# Editing a nanobody against a DjlA N-terminal domain protein

The starting design was a 118-residue nanobody that rested against several helices and a loop of its target, a co-chaperone DjlA N-terminal domain-containing protein from Rhodothermales. All structures and binding outcomes were computed, and none was measured.

Target sequence: MIERDFLLRQVHQLAQVLAAVIGRRGEGDHVEAEEALAEGLQSTLGVRLDRLRAMSRPEVTALVSEDGAVSAEKAVALADVLSEDAEAEGRVRARWLYEAALAVGGPVPFDVQARLDALPEG

Starting nanobody: QVQLQESGGGLVQPGGSLRLSCIASGRTSDINTMGWFRQVPGKERTFVSGIRLSVGRTYYVNSVKGRFTISRDRAKNTVYLQMNSLKPEDTAVYYCAASTFYDYYTYWGQGTQVTVSS

Computed backbone of the complex, before any changes:
Amino acid sequence: MIERDFLLRQVHQLAQVLAAVIGRRGEGDHVEAEEALAEGLQSTLGVRLDRLRAMSRPEVTALVSEDGAVSAEKAVALADVLSEDAEAEGRVRARWLYEAALAVGGPVPFDVQARLDALPEG
Amino acid sequence: QVQLQESGGGLVQPGGSLRLSCIASGRTSDINTMGWFRQVPGKERTFVSGIRLSVGRTYYVNSVKGRFTISRDRAKNTVYLQMNSLKPEDTAVYYCAASTFYDYYTYWGQGTQVTVSS
């Protein structure tokens, strides 16, 4: 079993990726926001952004699973990051990850359903 | 480890405005999101609005979009809910909520009554 310290470090790293993406986009630096997203995912999860955008629902769910069970913390953290993807494909995966976190039935941030509902169509 | 204190409730006529405040104390660096729920007697608490503190993203239930605005003052560890164009169906006890990064445990305030009545 992976130690909780390792899980929490990954969750915090994903939160830092999110902050970097939002910061760059807020400055109007859309290319740099894309780069921050791609670099952050590679550094944290070892996954290229273009691969992640192409993953099936089971594949992306496996990225956030521990011993075959979805980690709600990791699913929400990755969904938050992908919700800021300028490409619809990233946001589709964010939708799937929020849904997976909610389906676990364990604790999630109280506004995760609202985050899911706020995702743009397509 | 997180304490929440609401203020700003009251009685107002339809179409009026109120501003709710919620100050957080204790281990505030652990807070992922803060927000507001409301509860009518005999029913469960329902989500009204939330704000992710580190990034400022805001969320609203559809029935309050365009009428309510959530905001934060990070220096004061405070969130606000500006409620405009109030309707009788907004009458409820409003609770401040905070969710943490580590276990997503929700901390609650004591509640503040909002009554919209002619």
């Amino acid at each position: 079993m992976i130690e909780r310290d390792f899980l929490l470090r990954q969750v915090h790293q994903l939160a830092q990726v999110l902050a970097a993406v939002i910061g760059r986009r807020g400055e109007g630096d859309h290319v740099e926001a894309e780069e921050a997203l791609a670099e952050g995912l590679q550094s944290t999860l070892g996954v290229r952004l273009d691969r992640l955008r192409a993953m099936s629902r089971p594949e992306v769910t496996a990225l956030v699973s521990e011993d075959g069970a979805v980690s709600a913390e990791k699913a929400v953290a990755l969904a938050d990051v992908l919700s800021e993807d300028a490409e619809a494909e990233g946001r589709v995966r964010a939708r799937w990850l929020y849904e997976a976190a909610l389906a676990v039935g364990g604790p999630v941030p109280f506004d995760v359903q609202a985050r899911l509902d706020a995702l743009p169509e397509g | 480890q997180v304490q929440l204190q609401e203020s700003g409730g009251g009685l107002v006529q339809p179409g009026g405005s109120l501003r709710l405040s919620c100050i957080a104390s204790g281990r505030t660096s652990d807070i992922n999101t803060m927000g507001w729920f409301r509860q009518v007697p005999g029913k469960e608490r329902t989500f009204v609005s939330g704000i992710r503190l580190s990034v400022g993203r805001t969320y609203y239930v559809n029935s309050v979009k365009g009428r309510f605005t959530i905001s934060r003052d990070r220096a004061k560890n405070t969130v606000y809910l500006q409620m405009n164009s109030l309707k009788p169906e907004d009458t409820a006890v409003y609770y401040c909520a905070a969710s943490t990064f580590y276990d997503y445990y929700t901390y609650w305030g004591q509640g503040t009554q909002v009554t919209v009545s002619s």

Numbering is sequential along each chain and follows no antibody scheme. Nanobody residues T33, F37, F47, A97 and S99 surrounded F110 in the target loop. In CDR2, R52 and R57 formed salt bridges with target D80 and E84, respectively. In CDR3, Y102 reached target R4, L8 and H12, while Y104 lay against E73 and P107 to P109.

## 1. T33E

The first candidate carried T33E in CDR1, replacing a threonine that touched target F110 and hydrogen-bonded to D111. The edit probably left predicted binding about as tight as before, and it was not kept.

E33 touched P109 and F110 and formed a salt bridge with target R115, but it also sat near the acidic D111. Attraction and repulsion may have cancelled. Nanobody Y102 also lost its backbone hydrogen bond to R4.

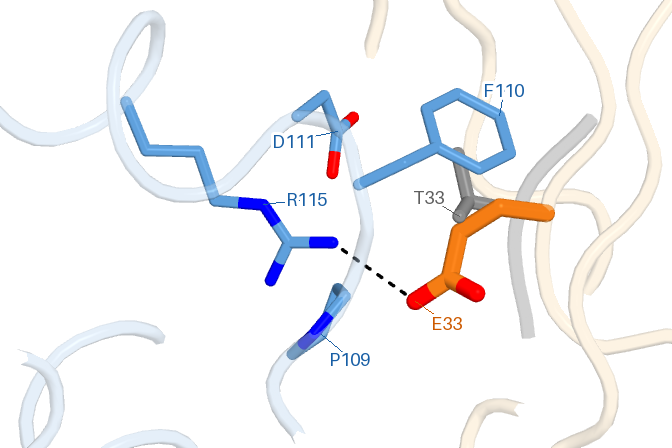
T33E beside target P109, F110, D111 and R115, with the old side chain in gray, the new one in orange and target residues in blue. Here and below, any dashes link polar atoms that lie close in one sampled model; only those that persist from model to model count as bonds in the text.

## 2. Y102P

Y102P replaced the CDR3 tyrosine that lay against target L8 and H12 and bonded to R4 through its backbone. With proline swapped in, the nanobody ended up a stronger predicted binder and became the best design so far.

P102 kept only the L8 contact, but neighbouring F101 now met target V11. Proline restricts the backbone, so it may have held CDR3 in a shape that suited this helix.

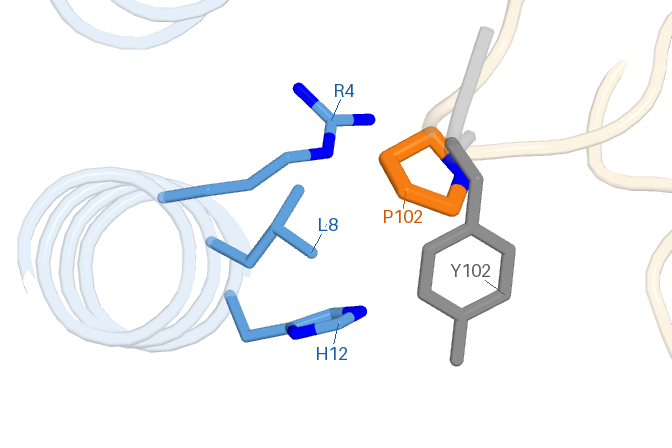
Y102P with target R4, L8 and H12.

## 3. T33E

T33E was tried again with P102 in place, where the threonine's only steady partner was target F110. In the models, the edit appeared neutral, and T33 stayed.

Glutamate again touched F110 and paired with R115 while lying close to D111, suggesting the same trade between charges.

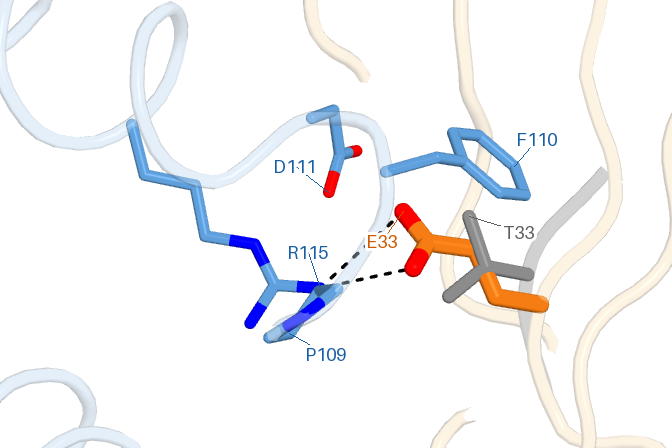
T33E with target P109, F110, D111 and R115.

## 4. V55S

V55S replaced a CDR2 valine that rested on target L18, A19 and I22. This candidate was predicted to bind less tightly than the best design so far and was dropped.

Serine reached only I22, and nanobody R57 lost its own contact with that residue. A small polar side chain probably covered this hydrophobic patch less well.

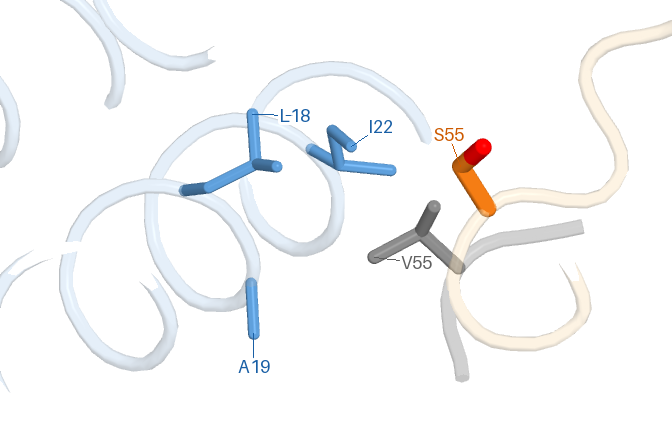
V55S with target L18, A19 and I22.

## 5. R52D and F101G

R52D reversed the charge of the CDR2 arginine that paired with target D80 and leaned on R115, while F101G removed the CDR3 ring lying on V11 and H12. With both swapped in, the nanobody ended up a far weaker predicted binder, and neither was kept.

Neither new residue held a steady contact, and the nanobody shifted on the target. Losing a salt bridge and losing hydrophobic packing could both have mattered, but their effects were not separated.

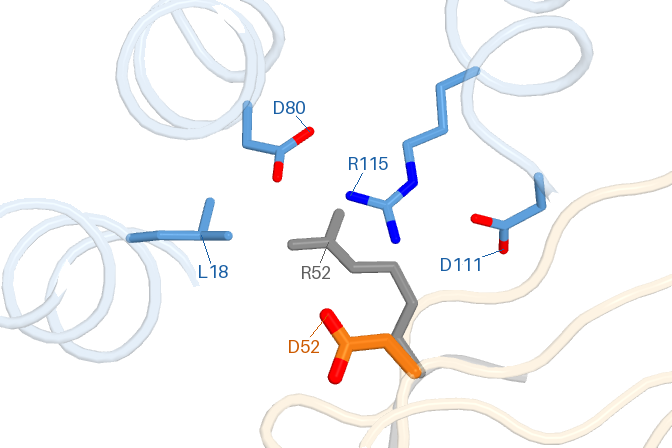
R52D with target L18, D80, D111 and R115.

## 6. M34L

M34L changed a CDR1 methionine that only grazed target F110. The edit appeared neutral for computed binding and was not carried forward.

Leucine was just as marginal to the interface, which probably explains why exchanging these hydrophobic side chains mattered little.

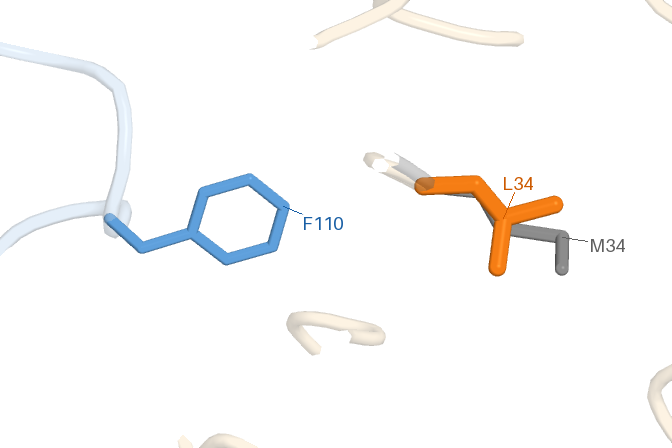
M34L with target F110.

## 7. T33N

T33N put an amide in place of the CDR1 threonine touching target F110. The edit left the nanobody binding more tightly in the prediction, and it joined P102 in the best design so far.

N33 stayed against F110 and hydrogen-bonded to both D111 and R115. A neutral amide can donate and accept hydrogen bonds, so it likely suited these oppositely charged residues without the repulsion that glutamate brought.

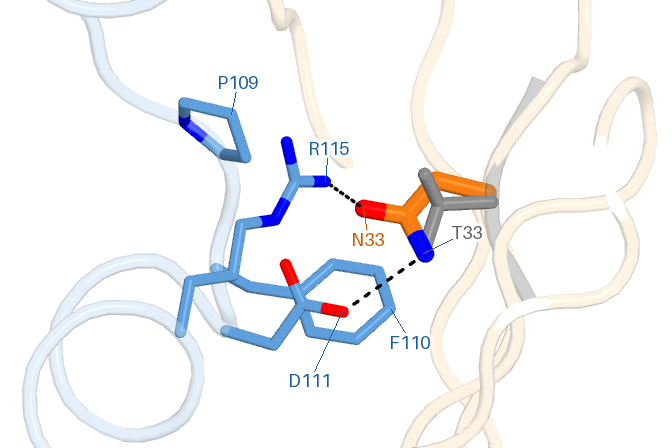
T33N with target P109, F110, D111 and R115.

## 8. F101L

F101L replaced the CDR3 phenylalanine, which by now covered target V11, H12 and A15. With leucine, the nanobody ended up a weaker predicted binder, so F101 stayed.

L101 merely brushed V11 and A15. Elsewhere, nanobody V55 gained contact with L18, and N33 lost its bond to R115. Leucine apparently lacked the reach and broad face of the ring.

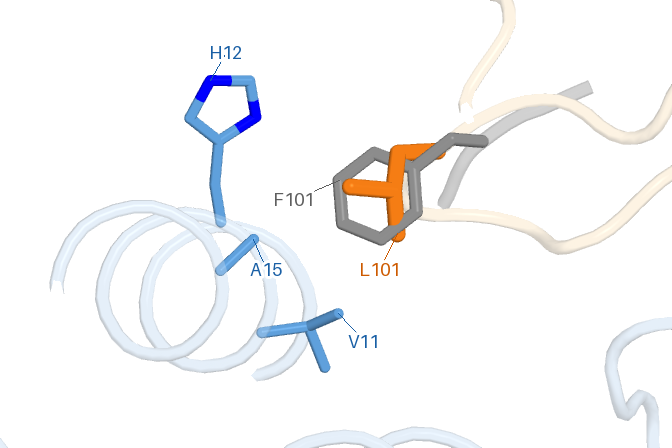
F101L with target V11, H12 and A15.

## 9. N33E and F101W

N33E replaced the asparagine that touched target F110 and bonded to D111 and R115, while F101W enlarged the ring on V11, H12 and A15. In the models, the pair appeared to compromise binding severely and was discarded.

The nanobody changed position, with W101 now on target L18, A19 and I22 and E33 holding only a salt bridge to R115. Nanobody R52 stopped leaning on R115 and gained bonds to S83 and E84. Target F110 lost A97 and S99 as partners but gained Y105. Tryptophan may have been too large for the original site, although neither edit could be blamed alone.

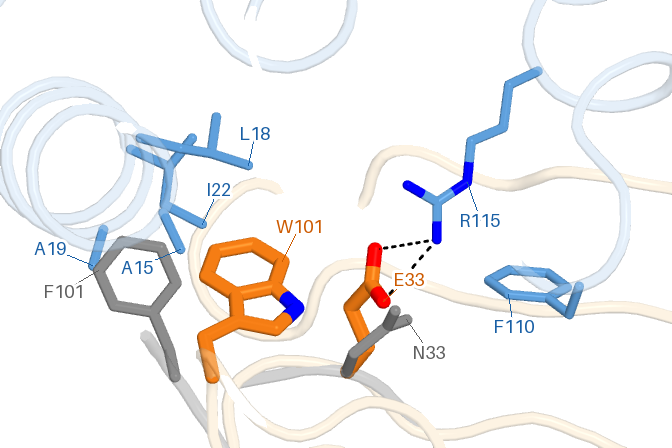
F101W and N33E, with the old binder laid onto the new pose, beside target A15, L18, A19, I22, F110 and R115.

## 10. G50A and Y59I

In CDR2, G50A added a methyl group where glycine scarcely reached target F110 and D111, and Y59I replaced a tyrosine on A114, R115 and A118. Together, the edits were predicted to tighten binding, and both entered the best design so far.

A50 settled against F110 and D111, while I59 kept A114 and R115. Nanobody T106 gained contact with F110 as F47 lost it, N33 lost its bond to R115, and R57 came near the like-charged target R25. The methyl may have filled a gap, but neither edit was tested alone.

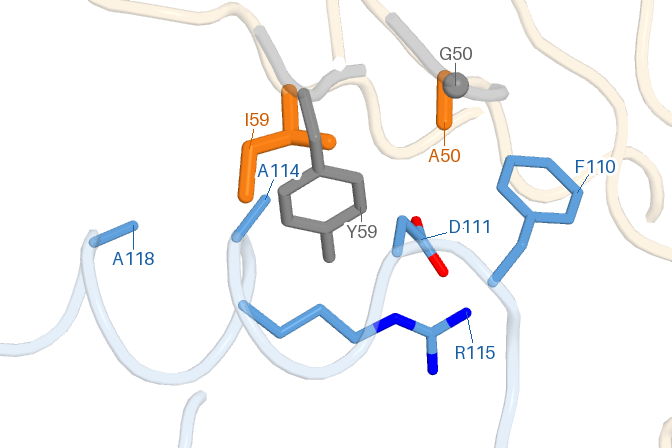
Y59I and G50A with target F110, D111, A114, R115 and A118.

## 11. P102Y

P102Y restored the original tyrosine where proline now touched target L8, V11 and H12. The nanobody ended up a far weaker predicted binder, and proline was retained.

Y102 touched only L8, and F101 lost H12. New contacts from nanobody N32, F47 and S99 to target R115, F110 and P109, respectively, evidently did not compensate. As in candidate 2, proline seemed to help seat its neighbour.

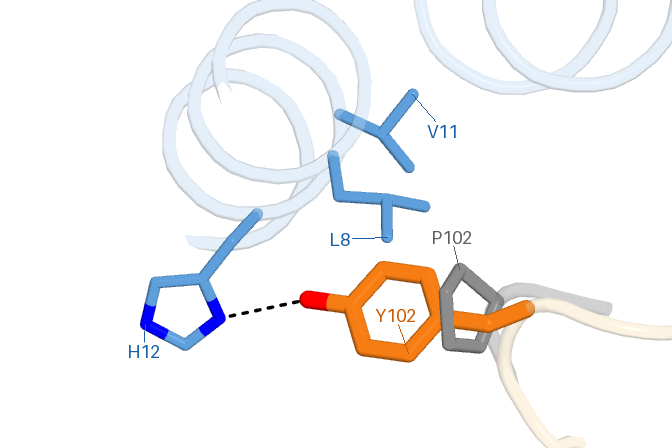
P102Y with target L8, V11 and H12.

## 12. A50V

A50V enlarged the CDR2 alanine lying against target F110 and D111. The edit appeared to compromise computed binding and was dropped.

Valine touched the same residues, but nanobody F47 lost contact with D111. The branched side chain may have crowded a space that could accommodate only a methyl.

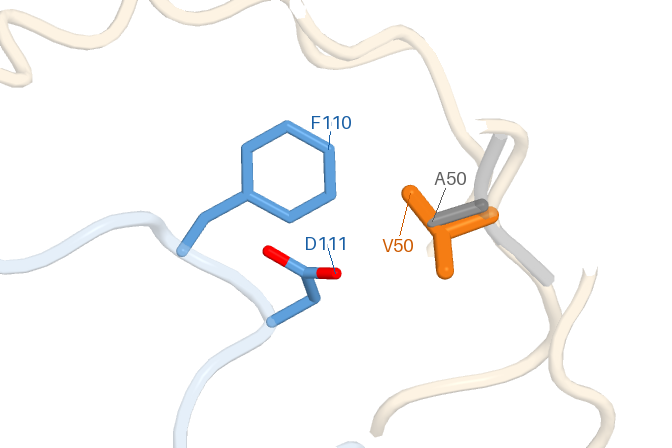
A50V with target F110 and D111.

## 13. T106R

T106R replaced a CDR3 threonine adjoining target F110. This candidate was expected to bind much less tightly, so T106 stayed.

Arginine still touched F110, while nanobody Y104 lost target V76. A long, charged side chain may have disturbed CDR3, but the contacts did not explain so large an effect.

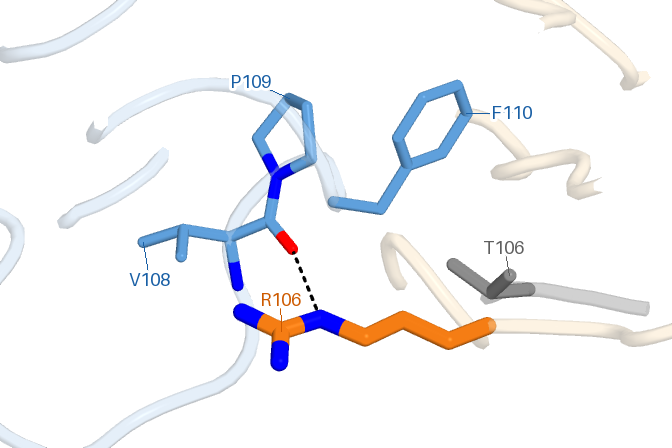
T106R with target V108, P109 and F110.

## 14. R52Y

R52Y replaced the arginine that paired with target D80 and lay against the like-charged R115. With tyrosine swapped in, the nanobody ended up a weaker predicted binder, and the edit was not kept.

Y52 touched target L18 instead. Nanobody R57 moved away from R25, paired with D80, bonded to S83 and approached R115. This rearrangement apparently did not make up for the original salt bridge.

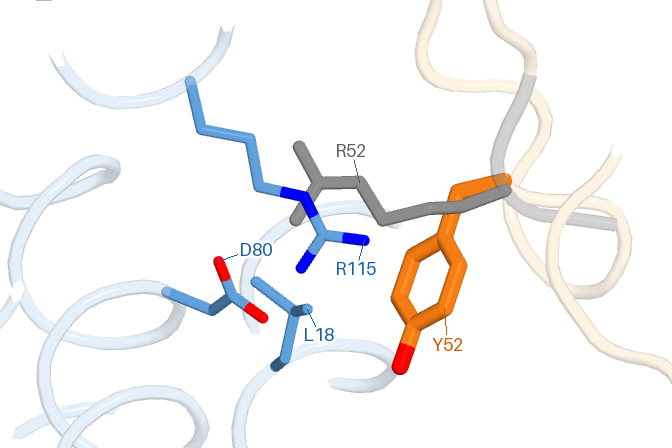
R52Y with target L18, D80 and R115.

## 15. F101D

F101D put an acid in place of the ring covering target V11, H12 and A15. In the models, it appeared to compromise binding severely and was rejected.

D101 found no steady partner, and the nanobody shifted. Its P102, Y104 and T106 lost target L8, V76 and F110, respectively. A short, charged side chain probably could not anchor CDR3 on this largely nonpolar surface.

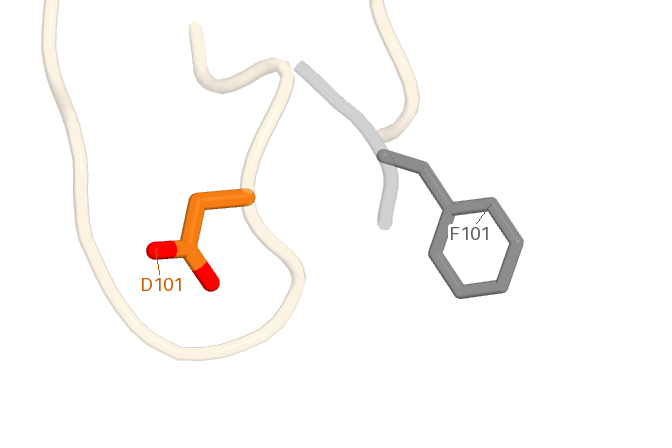
F101D, with the old binder laid onto the new pose and no target residue close enough to be drawn.

## 16. Y104K

Y104K replaced the CDR3 tyrosine spanning target E73, V76, P107, V108 and P109. The edit left the nanobody binding less tightly in the prediction and was dropped.

Lysine touched only P107 and formed no salt bridge with E73, while nanobody F101 lost A15. The site seemed to favor a broad ring over a flexible, charged chain.

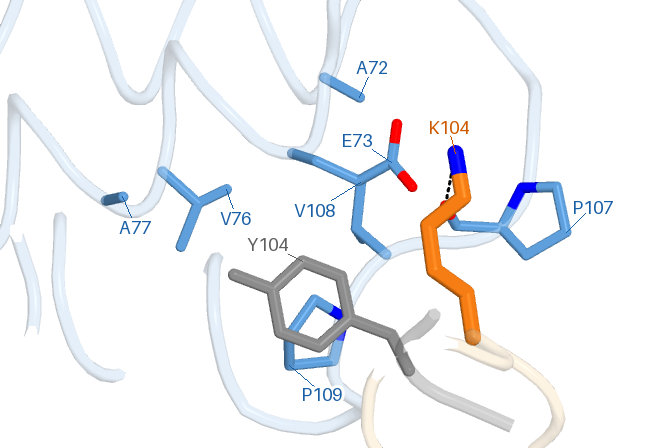
Y104K with target A72, E73, V76, A77, P107, V108 and P109.

## The final design and what the target favors

The best design overall was candidate 10, carrying T33N, G50A, Y59I and Y102P. It was predicted to bind far better than the starting design, and its interface was modelled with confidence.

Final nanobody: QVQLQESGGGLVQPGGSLRLSCIASGRTSDINNMGWFRQVPGKERTFVSAIRLSVGRTIYVNSVKGRFTISRDRAKNTVYLQMNSLKPEDTAVYYCAASTFPDYYTYWGQGTQVTVSS

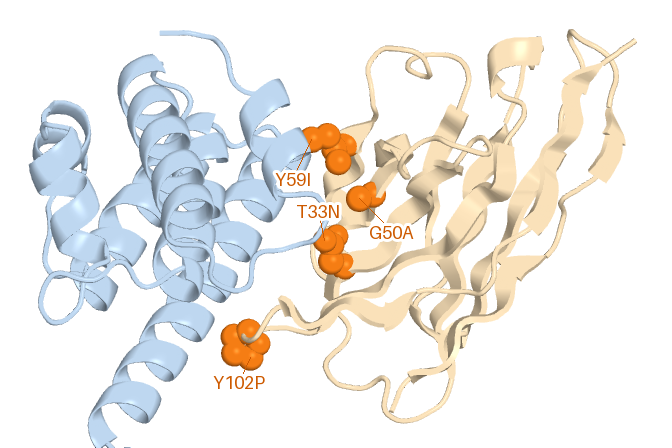
The final complex, with the target in pale blue, the binder in pale orange and side chains that differ from the start as orange spheres.

The predictions favor a binder that encloses target F110, here through N33, F37, A50, A97, S99 and T106. They prefer a neutral amide at nanobody position 33, beside target D111 and R115, where glutamate offered no gain over threonine. Alanine at 50 and isoleucine at 59 are favored as a pair, whereas valine at 50 and arginine at 106 are best avoided.

Around that core, the predictions favor phenylalanine at 101 and proline at 102 against the target helix from L8 to A15, and tyrosine at 104 across E73, V76 and P107 to P109. They also favor a hydrophobic valine at 55 on target A19 and I22, and arginine at 52 opposite D80. They argue against trading these rings for smaller or charged side chains, making position 55 polar, or giving up the salt bridge from position 52.